The target was the FAD-binding PCMH-type domain of UDP-N-acetylenolpyruvoylglucosamine reductase from Cereibacter sphaeroides.

Target sequence: RVGGPADWLFQPADEEDLAGFLAAHDPAVPVFPMGVGSNLIVRDGGLRAVVIRLGRGFNGIRVEGERVIAGAAALDAHVARRAAEAGRDLTFLRTIPGTIGGAVRMNAGCYGSYVADHLIEVRAITREGRAVTLPAADLGLAYRQSRLPEGWVLVEAAFRADAG

Starting minibinder sequence: DVEKEIRLFKKLKITLENAEGKRHVLSIRVKRVKDKKTGKTILIIIVITTITDLKTGKEKKVTKTYILKDPSKLSAYVKEIVKGFLAFVFN

Nobody measured binding here; every structure and outcome below came from a predictive model.

## Candidate 1: L8F, L16E, E17W

The first candidate made three substitutions in the binder: L8F, L16E and E17W. L8 had rested on target A19, G20 and A23, L16 on target W8 and F10, and E17 had shared a backbone hydrogen bond with target L9.

It came out far behind the starting design in the prediction, with no reliable placement on the target. Putting a charge against two aromatic rings was a plausible cause, though L16E was not tested alone.

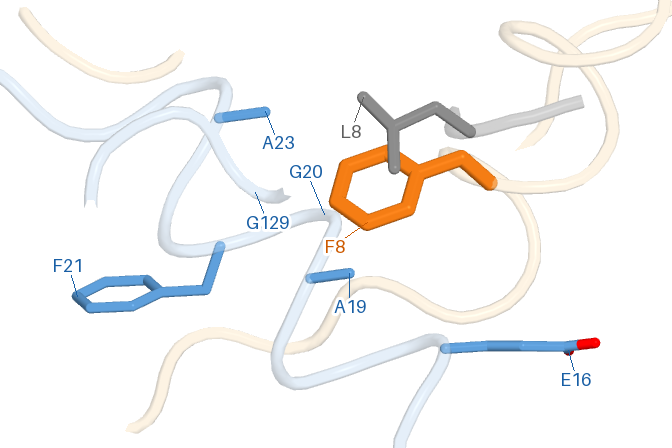
L8F overlaid on the earlier pose, with the old side chain gray, the new one orange and target residues, including A19, G20 and A23, blue. These views use one predicted model apiece and draw its polar contacts as dashes; some don't hold up in repeat predictions, and the text doesn't count them.

## Candidate 2: D1S, E17I

D1S changed a terminal residue with no steady target contact, while E17I revisited the backbone partner of target L9.

The pair came out ahead and became the incumbent. S1 stayed free and I17 kept the hydrogen bond, so the contacts did not explain the gain. Isoleucine's preference for strands may have helped.

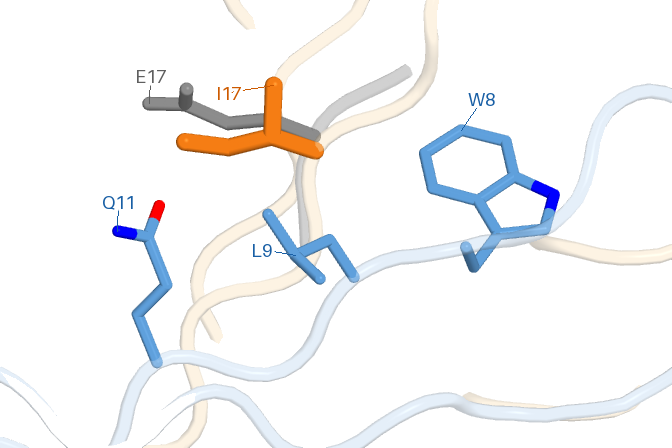
E17I beside target W8, L9 and Q11.

## Candidate 3: K22I, N91Q

K22I replaced a lysine lying against target W8, and N91Q lengthened a residue that grazed target R48.

The prediction put this candidate behind the incumbent. Both new residues kept the old contacts, leaving no obvious reason for the setback.

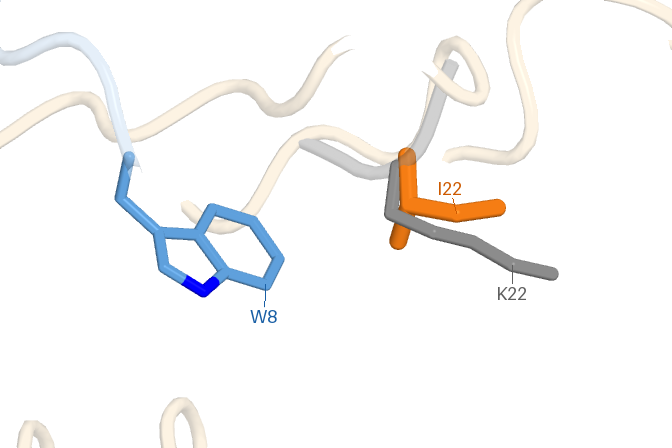
K22I next to target W8.

## Candidate 4: F9G, V82I

F9G removed a ring in a binder loop that covered target G20, A23 and A24. V82I enlarged a second-helix residue that also touched target A24.

This combination finished behind. G9 had no steady contact, I82 additionally reached target G20, and binder K83 and L86 met target A24. However, binder L8 lost target A19 and G20, and binder L12 lost target G20, so the losses may have outweighed the gains.

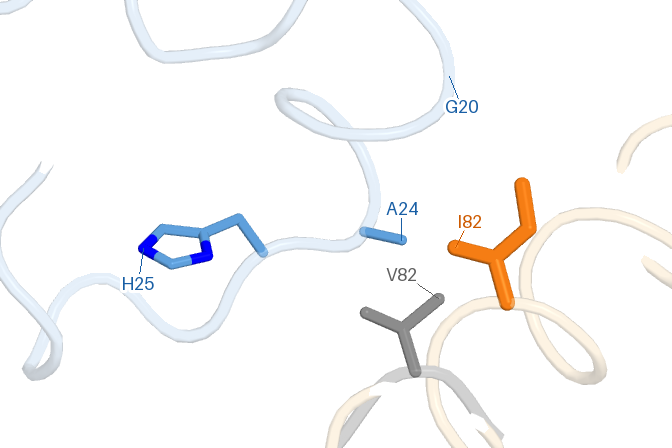
V82I with target G20, A24 and H25.

## Candidate 5: V89A, F90L

V89A and F90L trimmed the end of the binder's second helix. Both old residues touched target W8; F90 also contacted target V29, R48, A49 and V50, with a backbone hydrogen bond to R48.

The candidate fell far behind, and its docking became uncertain. Shrinking both neighbors at once may have left too little hydrophobic surface around target W8.

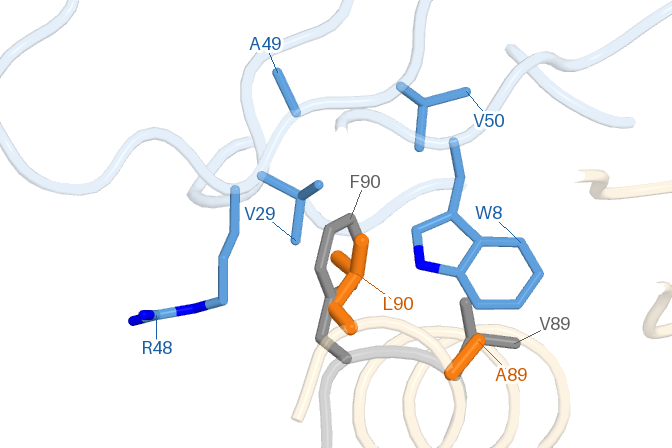
V89A and F90L among target W8, V29, R48, A49 and V50.

## Candidate 6: L8D, K13R, F90V

Next came L8D, K13R and F90V. In the incumbent, L8 lay on target A19 and G20, K13 made a backbone hydrogen bond to target D17, and F90 covered the patch around target W8 and V50.

The trio landed far behind, without a dependable pose. Valine may have been too short for that patch, or aspartate unwelcome near the target's acidic E16 and D17.

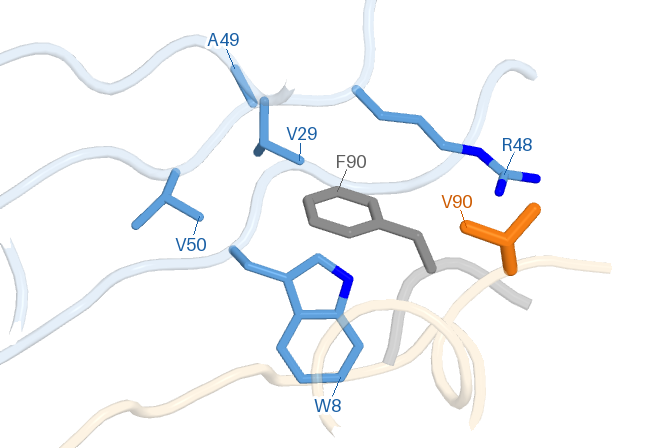
F90V overlaid on the earlier pose near target W8, V29 and V50.

## Candidate 7: I14A, V82S

I14A shortened a strand residue nestled against target F10 and F21. V82S put a hydroxyl where valine had met target A24.

This candidate also trailed by a wide margin, and no convincing complex emerged. Both substitutions removed nonpolar bulk, which probably mattered, although their shares could not be separated.

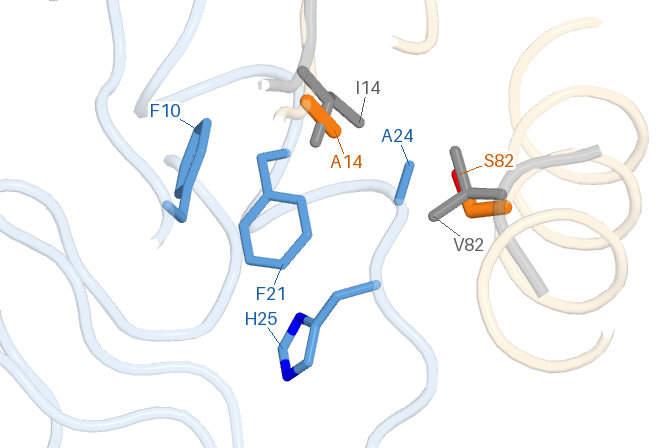
I14A and V82S overlaid on the earlier pose with target F10, F21, A24 and H25.

## Candidate 8: N18F, H24L

N18F and H24L made two polar positions hydrophobic. Binder N18 had touched target A6 and W8, and binder H24 leaned on the same tryptophan.

The prediction placed the pair far behind and left the pose unresolved. The surroundings of target W8 may have required a particular shape or polarity that these greasier side chains lacked.

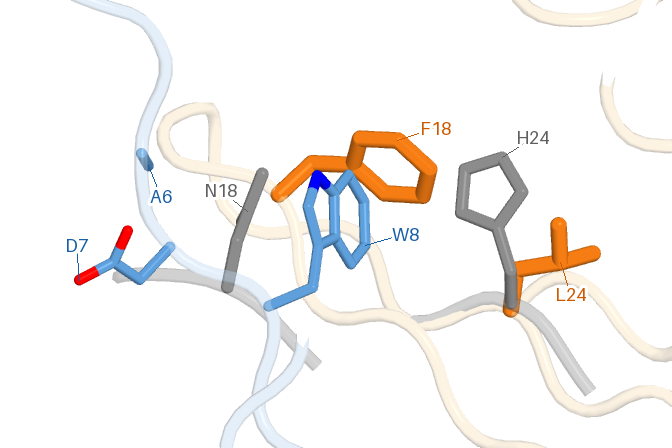
N18F and H24L overlaid on the earlier pose beside target A6, D7 and W8.

## Candidate 9: L12N, A19R

L12N altered a binder leucine that sat against target D17 and G20. A19R added a charge in a binder loop with no steady contact.

The result was far behind the incumbent, with no trustworthy interface to inspect. Losing the leucine's packing was one possible cause, and accommodating a long arginine another.

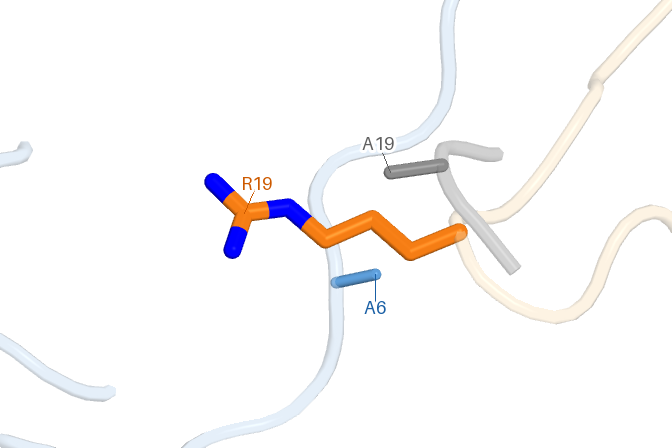
A19R overlaid on the earlier pose near target A6.

## Candidate 10: L8K, K11N

L8K charged the binder position facing target A19 and G20, while K11N removed a lysine that brushed target D17.

Together they came out far behind, and the binder could not be placed reliably. Lysine may have suited the small, nonpolar target residues poorly, but K11N could also have been responsible.

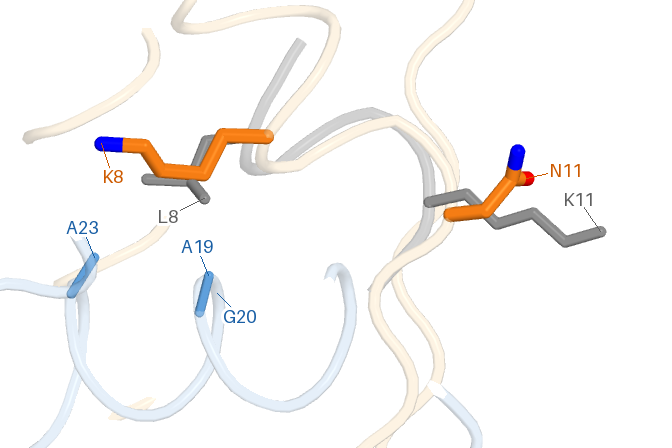
L8K and K11N with target A19, G20 and A23.

## Candidate 11: L86Y, V89Y

L86Y and V89Y introduced two tyrosines into the binder's second helix. L86 had only skimmed target D26 and V50, whereas V89 pressed on target W8.

The candidate dropped far behind and had no clear docking position. Two large rings may have crowded this face of the helix.

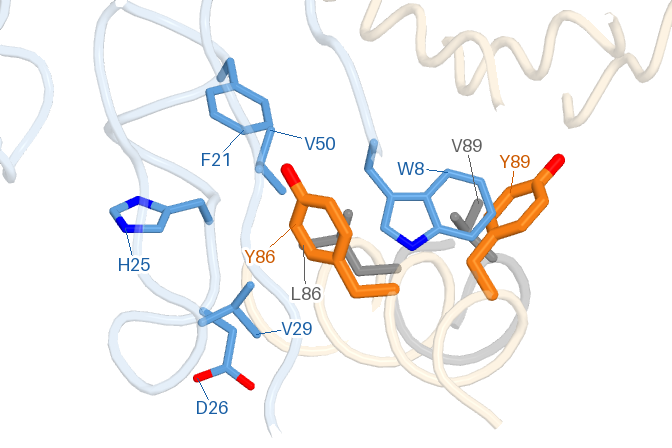
L86Y and V89Y near target W8, F21, H25, D26, V29 and V50.

## Candidate 12: F9G, F90L

F9G and F90L returned, now paired with each other. Binder F9 had covered target G20, A23 and A24, and binder F90 the patch formed by target W8, V29 and R48 through V50.

This pairing came out ahead in the prediction and became the incumbent. L90 kept target W8, V50 and the backbone hydrogen bond to R48. G9 made no steady contact, but binder K10 gained salt bridges to target D14 and D17, as did binder K11 to target E16. Binder L8 lost its packing, and binder T15 its backbone bond to target Q11.

Glycine's flexibility may have let the loop turn its lysines toward the acidic patch. Each substitution had finished behind with a different partner, so context evidently mattered.

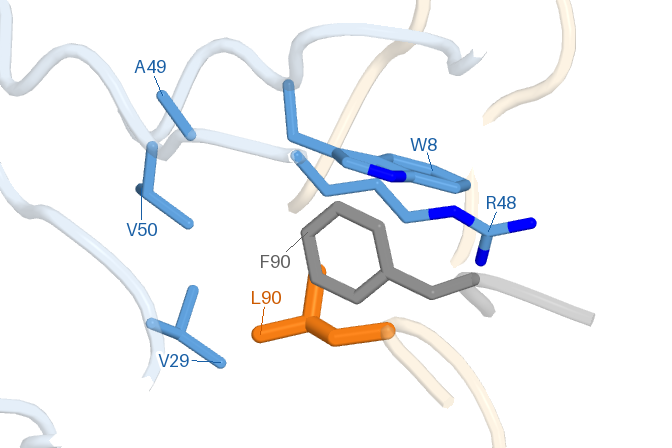
F90L among target W8, V29, R48, A49 and V50.

## Candidate 13: E5A, V82I, N91Q

E5A removed a binder charge that had no steady partner. It came with V82I, at the contact with target A24, and N91Q, at the light contact with target R48.

The three moved ahead and were carried forward. A5 settled against target E16, I82 spanned target G20 and A24, and Q91 still grazed target R48. Binder V2 gained target E16 and A19, and binder K10 also reached E16, while binder K11 lost its salt bridge and L12 its contact with target G20. Removing a negative charge near target E16 plausibly helped, although no variant isolated E5A.

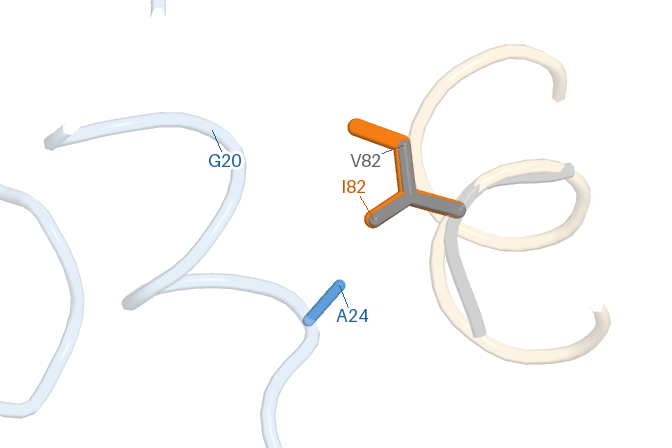
V82I against target G20 and A24.

## Candidate 14: T15I, N18Y, Q91W

This candidate combined T15I, N18Y and Q91W. In the incumbent, T15 again shared a backbone hydrogen bond with target Q11, N18 touched target W8, and Q91 brushed target R48.

It ended far behind, lacking a credible pose. As with N18F, a ring at binder position 18 may have crowded target W8, though neither substitution was tried alone.

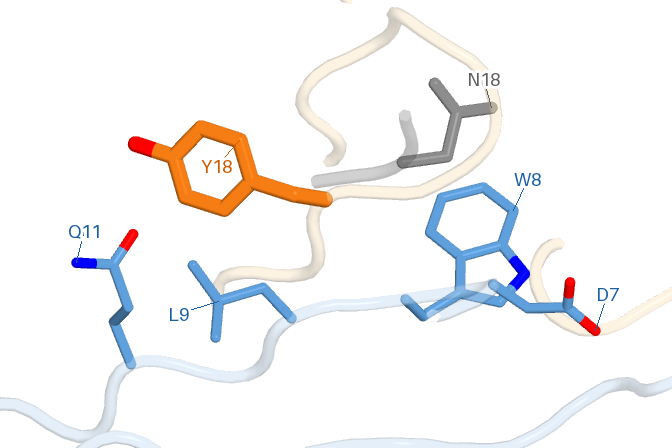
N18Y overlaid on the earlier pose with target D7, W8, L9 and Q11.

## Candidate 15: L8N, K22I, R32E

L8N, K22I and R32E changed three more binder positions. By now neither L8 nor R32 had a steady target contact, and K22 only skimmed target W8.

The prediction came out about level, so the incumbent stayed. N8 and E32 remained free and I22 still skimmed the tryptophan. Position 8 may have become more tolerant once it left the interface.

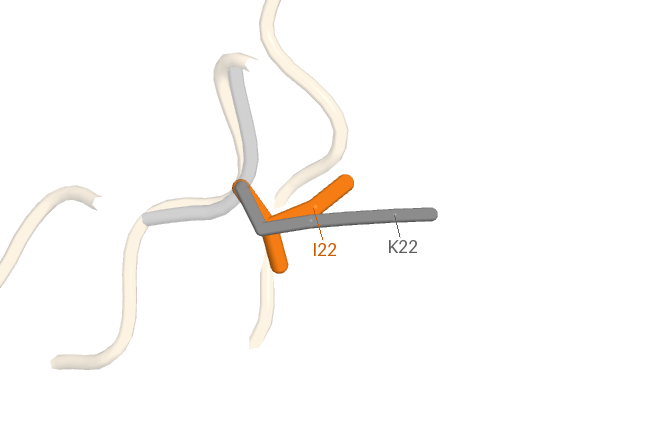
K22I, with no target residue close enough to be drawn.

## Candidate 16: N18M, L90W

N18M and L90W enlarged two binder residues touching target W8. L90 also contacted target V50 and made the backbone hydrogen bond to target R48.

The pair finished far behind, with the complex left uncertain. Tryptophan may have overfilled a site that had accommodated phenylalanine and leucine, or methionine may have fitted poorly at position 18.

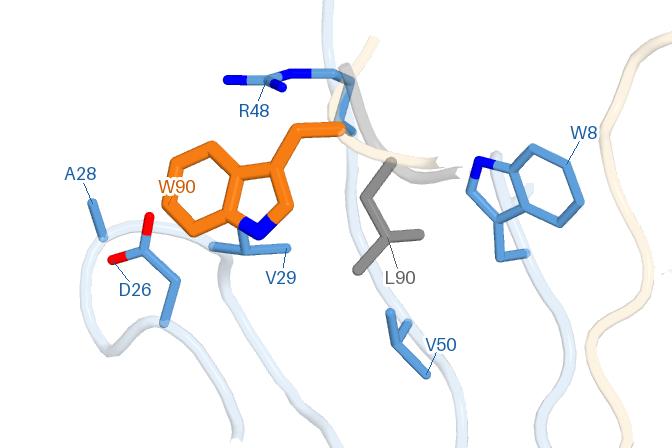
L90W overlaid on the earlier pose near target W8, V29, R48 and V50.

## Candidate 17: S1A, K79R

S1A changed the binder's first residue, which lightly touched target E16. K79R replaced a lysine resting on target A24.

These conservative substitutions came out far behind in the prediction. Both new residues kept those contacts, but binder K10 lost its packing against target E16 and its salt bridge to target D17. That loss may explain the result, though how the substitutions caused it was unclear.

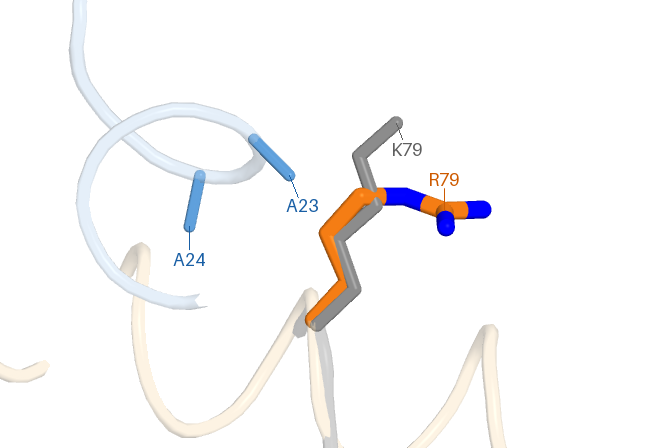
K79R beside target A23 and A24.

## What the predictions favored

Candidate 13 was the overall best, carrying D1S, E5A, F9G, E17I, V82I, F90L and N91Q. It came out far ahead of the starting design, with a confidently predicted interface.

Final sequence: SVEKAIRLGKKLKITLINAEGKRHVLSIRVKRVKDKKTGKTILIIIVITTITDLKTGKEKKVTKTYILKDPSKLSAYVKEIIKGFLAFVLQ

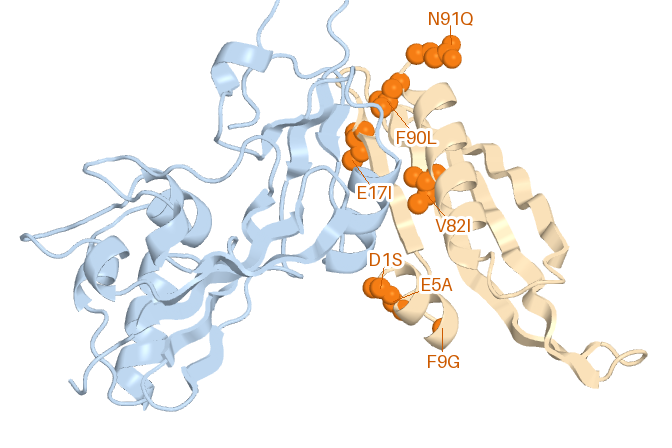
The whole final complex, with the target pale blue, the binder pale orange and side chains that differ from the start as orange spheres.

The predictions favored a binder strand paired through positions 15 and 17 with the backbone of target Q11 and L9. Hydrophobic I14 and L16 on that strand covered the target's aromatic W8, F10 and F21. Binder N18, H24, V89 and a leucine or phenylalanine at 90 surrounded target W8.

Along the target's helix, the preferred design placed K79 and aliphatic I82 against target A24, and L86 against target F21 and H25. At the acidic patch of target D14, E16 and D17, it offered a positive K10 beside a flexible G9, with nonpolar V2, A5 and L12 nearby.

Because substitutions always came in groups, the warnings are tentative. The predictions disfavored combinations that shrank binder I14, made L12 or L16 polar, trimmed positions 89 and 90 together, added bulk at 18, 86, 89 or 90, or pulled K10 away from the target's acidic patch.